Student: The target is a GIY-YIG domain-containing protein from Pseudomonadota, with this sequence: MWHLYLLECKGGAYYAGITNNLDARFKAHLDGKGAKFTRANPPLKVLVSKQYANRSEASIAEAQLKRLPRSEKLAFFER

The starting binder is a nanobody, numbered sequentially along its chain: QWQLVESGGGLVQAGGSLRLSCTASGFSIRTSAMGWYRQTAGNEREWVAFINTRGGTNYADSVKGRFTISRDNAKNTVYLQMNSLKPEDTAVYYCAAIRVSSGRLETYWGQGTPVTVSS

This is the structural model for those sequences.
Amino acid sequence: MWHLYLLECKGGAYYAGITNNLDARFKAHLDGKGAKFTRANPPLKVLVSKQYANRSEASIAEAQLKRLPRSEKLAFFER
Amino acid sequence: QWQLVESGGGLVQAGGSLRLSCTASGFSIRTSAMGWYRQTAGNEREWVAFINTRGGTNYADSVKGRFTISRDNAKNTVYLQMNSLKPEDTAVYYCAAIRVSSGRLETYWGQGTPVTVSS
Repeated sequence: MWHLYLLECKGGAYYAGITNNLDARFKAHLDGKGAKFTRANPPLKVLVSKQYANRSEASIAEAQLKRLPRSEKLAFFER
Repeated sequence: QWQLVESGGGLVQAGGSLRLSCTASGFSIRTSAMGWYRQTAGNEREWVAFINTRGGTNYADSVKGRFTISRDNAKNTVYLQMNSLKPEDTAVYYCAAIRVSSGRLETYWGQGTPVTVSS
């Protein structure tokens, strides 16, 4: 089971990613091991996550999400 | 079942220093990212400083070079050393612990400690 997630980070910045284990991935972000962006912009909150059947579907959704402007990212998870 | 208690706030003259402490009970900060926030009347809480579980730090631009966040996991305590204080640093300061819980990041807040910087 794969998840697409959106974090609010330092300064109000958004970070998107995919994972098959939300708890482990979020812990990696909090430990400074998650991503270069989240080391520089610490994660403060999980805004939303959505479940997908497999990695391929989550990856496609992630690519679609990352192309959206910030103002449209939350609405992506509703549809 | 968990608690964060801030201390060390008070009245200080501009240019002075204060050290805030935040002690956790009911959980270990060892696995939590820790932060300090501040709030003035009528405004939302403003992030000030962050320290990850490995000791990496980040600061708001308004406090860089003046404030230092640190953690002592053995004492279950996080600190904010505030130097070169300015009247605009006057606020209620809140300690926060950010933890993973069931696919979420949960923020635990302290009650706050007031800091007043007089000119």

How does it sit on the target?

Tutor: All structures and binding outcomes here are computational estimates, and none has been measured. In the binder's CDR3, V100 lies against a target helix, G103 hydrogen-bonds through its backbone to that helix's D23, and I98 and L105 reach from target L30 to a neighbouring strand. A33 in CDR1 also meets target L30. In CDR2, N52, T53 and R54 gather around target D31, while F50 and N58 rest on target P42. Framework residue W47 touches target K10.

Student: What does V100->F do to the binder? The valine touches target D23, F26, K27 and L30.

Tutor: This mutant is predicted to bind worse, so the start remains the current lead. It cannot be placed reliably on the target, leaving no contacts to explain the result.

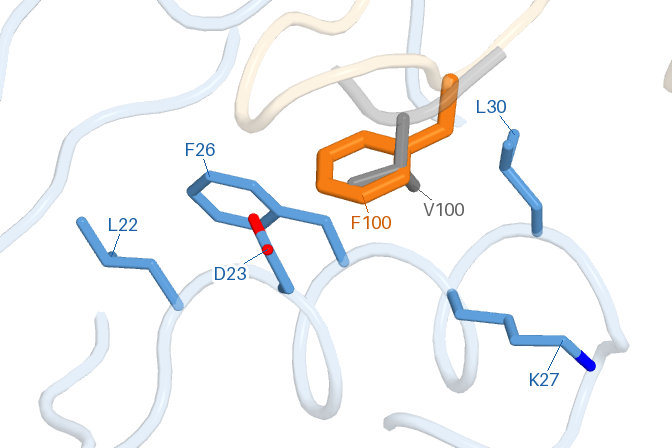
V100->F is shown with the old side chain gray, the new one orange, and target residues including D23, F26, K27 and L30 blue. Here and below, any dashes link polar atoms that lie close in one sampled model; the text counts only contacts that most of the models share.

Student: What about V100->R at that helix contact, with R104->L? Binder R104 only grazes target D23, F26 and V46.

Tutor: Predicted binding is about the same, and neither change is kept. Binder R100 forms a salt bridge with target D23 but leaves L30, while binder L104 stays peripheral. The charge pairing may offset lost hydrophobic contact, though the two changes cannot be separated.

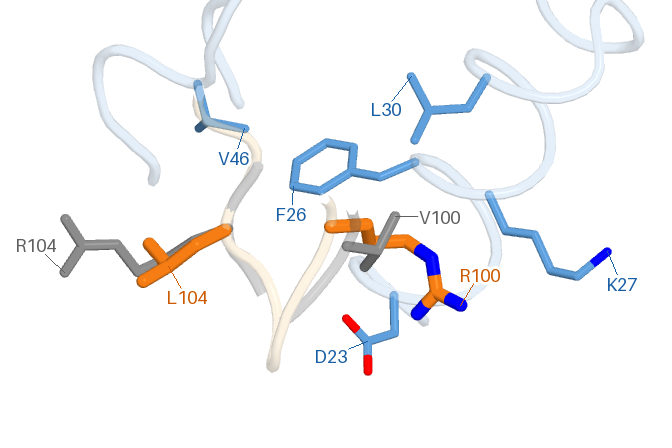
V100->R and R104->L are shown with target D23, F26, K27, L30 and V46.

Student: And N52->T, where the asparagine rests against target D31?

Tutor: It comes out level with the current lead and is set aside. Threonine still meets target D31, suggesting that either small polar side chain serves.

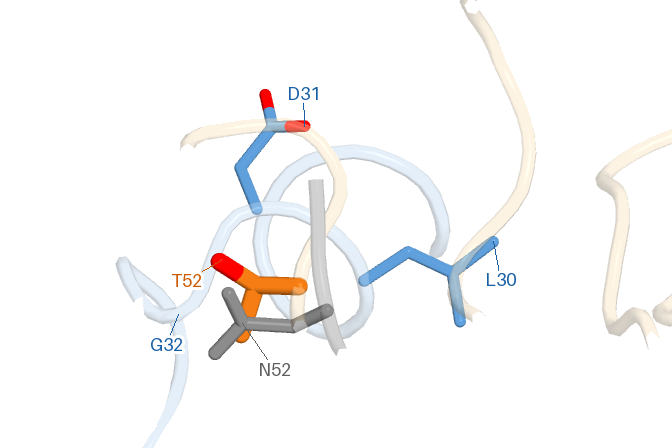
N52->T is shown beside target L30, D31 and G32.

Student: Suppose V100->H, on the helix, comes with L105->M. The leucine touches target L30, P43, K45 and V46.

Tutor: The modelled interaction hardly shifts, so the current lead stands. Methionine keeps those neighbours, adds target L7, F26 and L44, and makes a backbone hydrogen bond with target V46. Histidine loses target D23. A broader set of contacts need not improve the prediction.

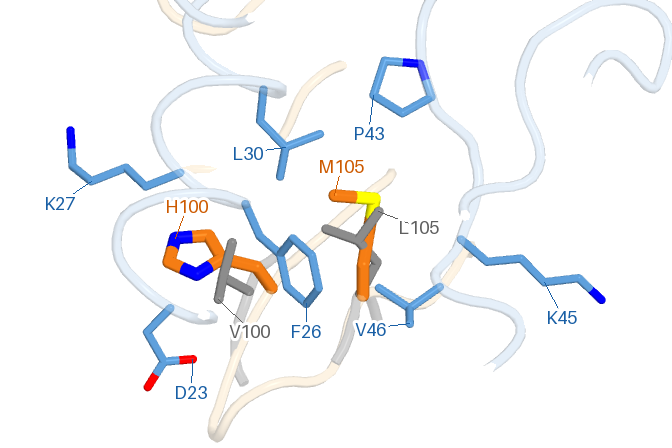
V100->H and L105->M appear with target D23, F26, K27, L30, P43, K45 and V46.

Student: How about Y59->I with S102->I? The tyrosine has no lasting target contact, and the serine just brushes target D23.

Tutor: Predicted binding is essentially unchanged, and both are dropped. Each isoleucine is as uninvolved as the residue it replaces, which probably explains the tie.

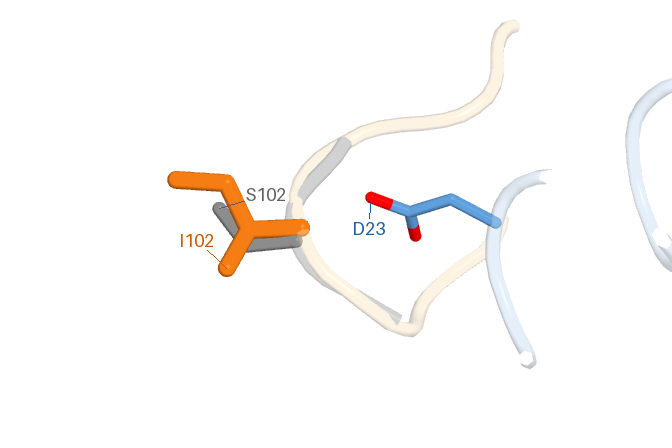
S102->I is shown near target D23.

Student: Binder R54 lies against target D31 and K33, close to that lysine's positive charge. What does R54->K do?

Tutor: It is predicted to bind about equally well, so arginine stays. The new lysine keeps target D31 and leaves K33, perhaps shedding some repulsion and some useful contact together.

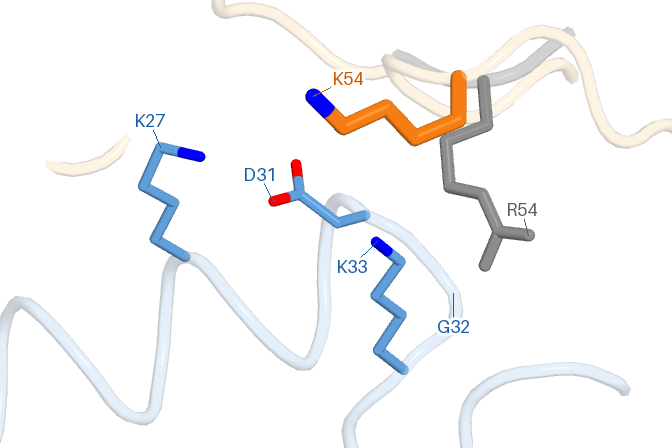
R54->K is shown with target K27, D31, G32 and K33.

Student: And F50->I, where the ring sits on target P42?

Tutor: The prediction is much the same, and phenylalanine stays. Isoleucine also reaches the proline, so hydrophobic contact there seems not to require an aromatic ring.

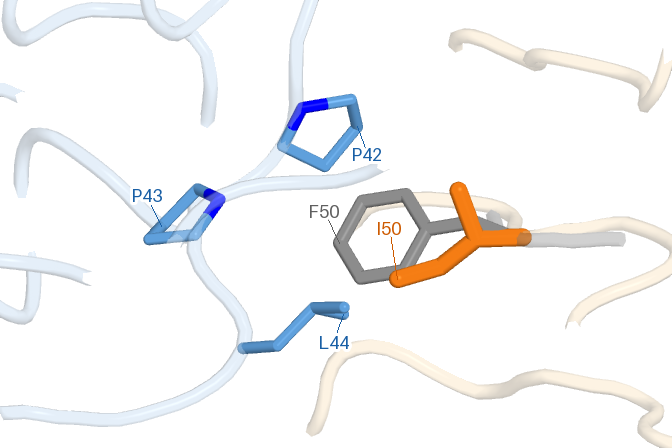
F50->I appears beside target P42, P43 and L44.

Student: What about V100->H alone, replacing the valine against target D23, F26, K27 and L30?

Tutor: It roughly ties in the prediction and is not kept. Histidine holds only target K27 and L30, but binder S102 gains a backbone hydrogen bond to target D23, and binder L105 reaches target L7 and F26. The loop may adjust to compensate.

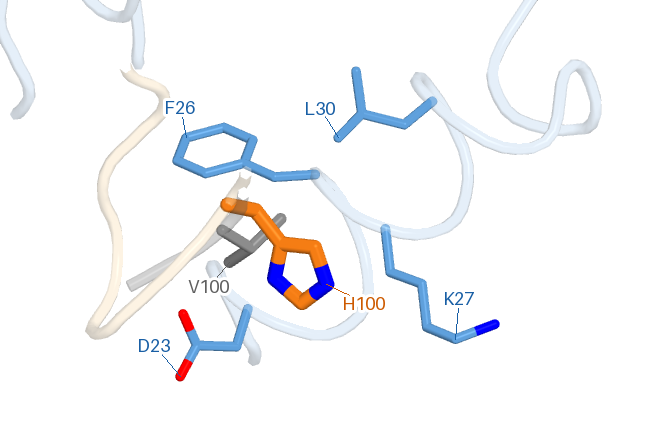
V100->H is shown against target D23, F26, K27 and L30.

Student: Binder I98 touches target L30 and L44. How does I98->V fare?

Tutor: It comes out ahead in the prediction and becomes the current lead. Valine keeps both contacts. Binder T53 now meets target L30 and binder L105 meets target F26, although binder N58 loses target A40 and P42. The smaller side chain may let its neighbours settle closer to the helix.

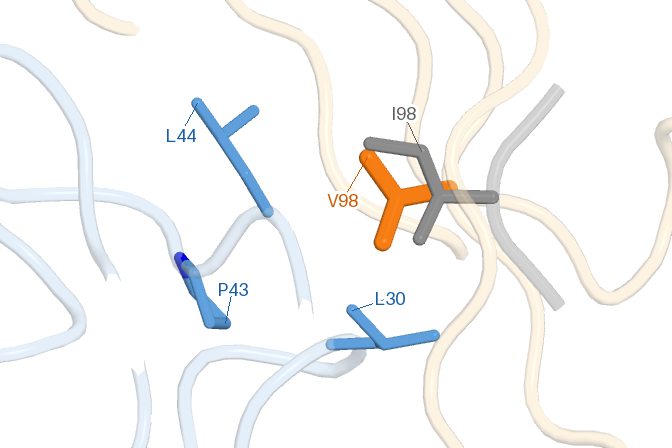
I98->V is shown with target L30, P43 and L44.

Student: What of R104->N with L105->Y? The arginine skims target D23, F26 and V46, and the leucine nestles among target F26, L30, P43, K45 and V46.

Tutor: Predicted binding is far weaker, and both are dropped. No dependable bound arrangement emerges. Tyrosine may be too bulky and polar for the leucine's site, but neither change is tested alone.

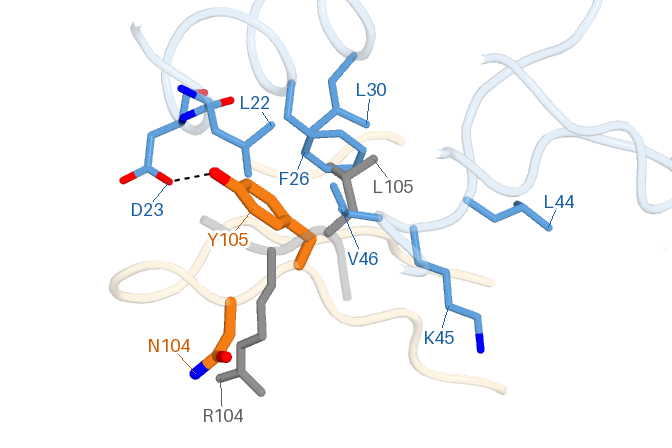
R104->N and L105->Y appear with target residues including D23, F26, L30, K45 and V46.

Student: And L105->G at that same site, with G103->A, where the glycine's backbone bonds to target D23?

Tutor: This mutant falls far behind the current lead in the prediction and is discarded. Its placement is uncertain too. Losing leucine could empty a hydrophobic site, and alanine could strain a turn that needs glycine; either or both may matter.

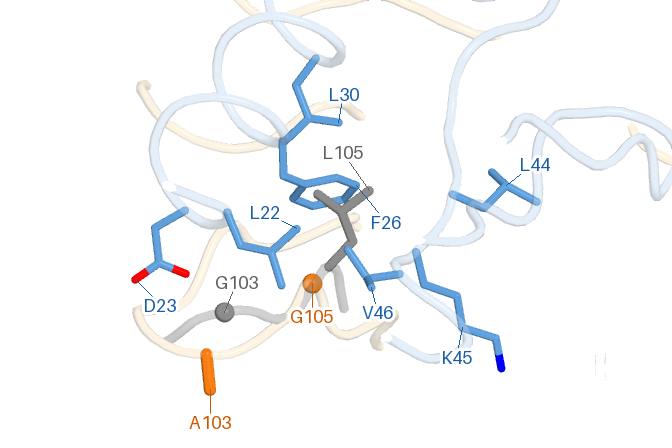
G103->A and L105->G appear with target residues including D23, F26, L30, K45 and V46.

Student: What does R104->T do, given the arginine's light contact with target D23, F26 and V46?

Tutor: The modelled interaction gets stronger, so the current lead now carries V98 and T104. Threonine brushes the same residues, and binder V100 loses target L30. These contacts do not explain the gain.

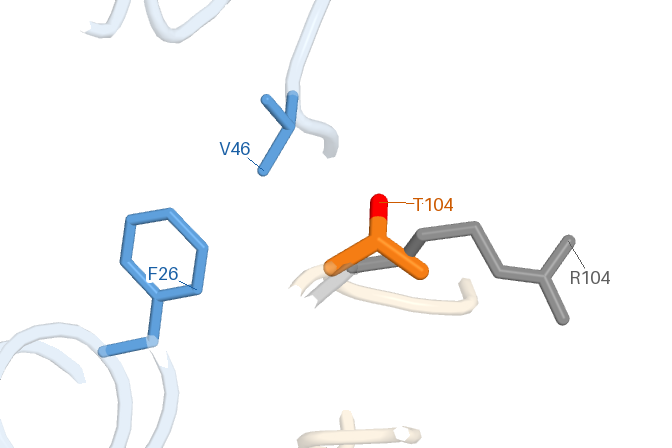
R104->T is shown near target F26 and V46.

Student: How about A33->M with V98->I? The alanine touches target L30, and the valine touches target L30 and L44.

Tutor: The pair is predicted to bind better and joins T104 in the current lead. Methionine spans target L30 and P42, while the restored isoleucine touches only target L44. A long, flexible hydrophobic chain plausibly suits that gap between helix and loop, but no mutant isolates its contribution.

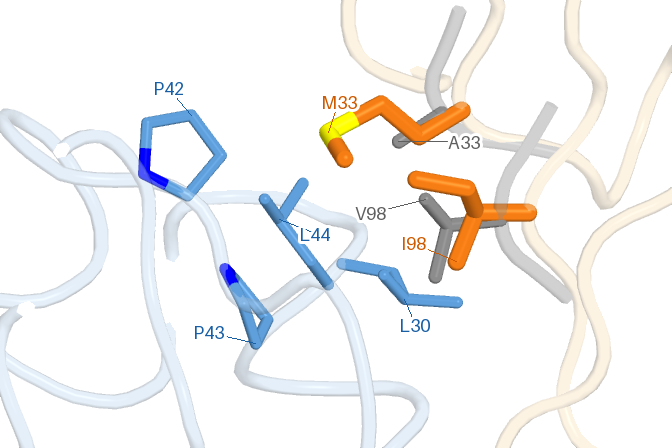
A33->M and V98->I are shown with target L30, P42, P43 and L44.

Student: What happens with R54->G and T104->R? Binder R54 contacts target D31 and K33, and binder T104 now rests on target V46.

Tutor: Predicted binding is much weaker, so neither is kept. Glycine scarcely reaches target D31, and the new arginine only skims target F26 and V46. Undoing the earlier gain at binder position 104 probably costs something, and losing the CDR2 side chain may add to it.

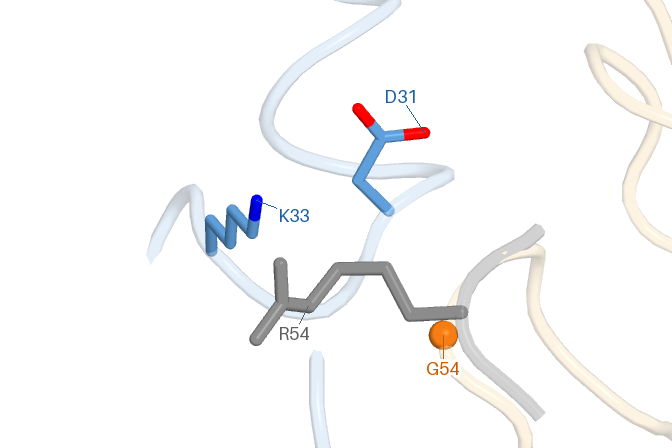
R54->G is shown beside target D31 and K33.

Student: And I98->Q, where the isoleucine leans on target L44?

Tutor: It comes out far behind in the prediction, and isoleucine stays. Glutamine still touches target L44 and hydrogen-bonds to the backbone of target P43 and L44. Those bonds probably fail to repay the cost of taking an amide out of water into hydrophobic surroundings.

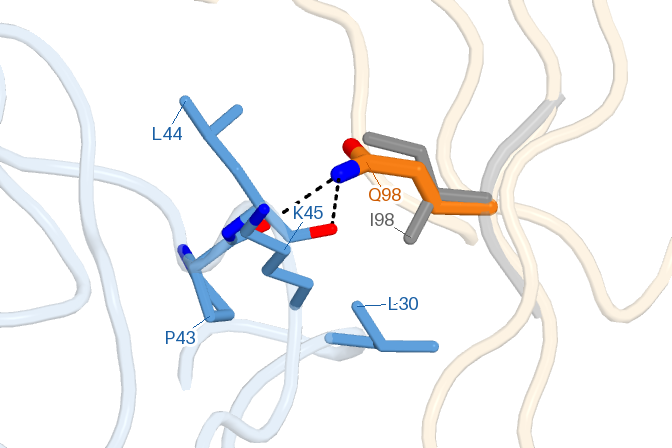
I98->Q appears with target L30, P43, L44 and K45.

Student: Binder V100 now touches target D23, F26 and K27. What does V100->L do?

Tutor: The modelled interaction gets far weaker, so valine stays. Leucine keeps target D23 and F26 but loses K27. Size alone is an unlikely cause, since arginine and histidine are tolerated in the starting design. This partly charged patch may accept larger side chains more readily when they are polar.

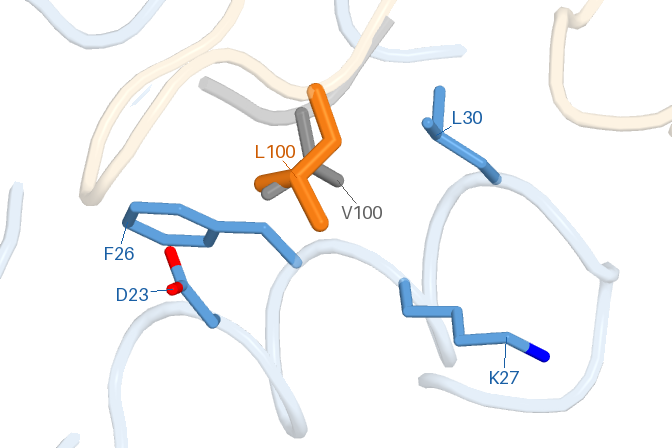
V100->L is shown against target D23, F26, K27 and L30.

Student: And M33->I, where the methionine spans target L30 and P42?

Tutor: That mutant is predicted to bind far worse, and the current lead stands. With no trustworthy placement the reason is a guess, but isoleucine branches near the backbone and may crowd a spot that accepts alanine and methionine.

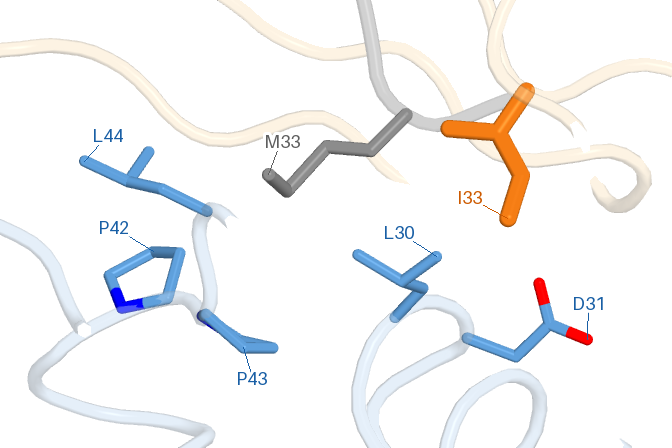
M33->I is shown with target L30, D31, P42, P43 and L44.

Student: Which design ranks highest overall?

Tutor: The current lead, which differs from the start by A33->M and R104->T. It is predicted to bind far better than the start, with a confidently modelled interface. Its sequence is: QWQLVESGGGLVQAGGSLRLSCTASGFSIRTSMMGWYRQTAGNEREWVAFINTRGGTNYADSVKGRFTISRDNAKNTVYLQMNSLKPEDTAVYYCAAIRVSSGTLETYWGQGTPVTVSS

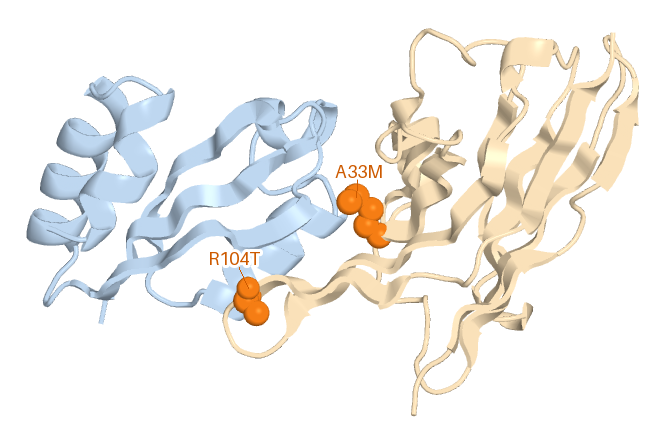
The final complex is shown with the target pale blue, the binder pale orange, and the side chains from A33->M and R104->T as orange spheres.

Student: So what does this target want from a binder?

Tutor: The predictions favor hydrophobic cover over target L30 and the stretch from P42 to V46. On the binder, that means methionine at 33, isoleucine or valine at 98, phenylalanine or isoleucine at 50, and leucine or perhaps methionine at 105. Along the target helix, they favor keeping the binder's compact V100 and the G103 backbone bond to target D23, with threonine preferred to arginine at 104. Polar binder residues N52, T53 and R54 surround target D31, with T53 supplying a hydrogen bond.

They argue against isoleucine at binder position 33, glutamine at 98, and leucine or phenylalanine at 100. Tyrosine or glycine at 105, alanine at 103, asparagine at 104 and glycine at 54 also look risky, though that evidence comes only from paired changes.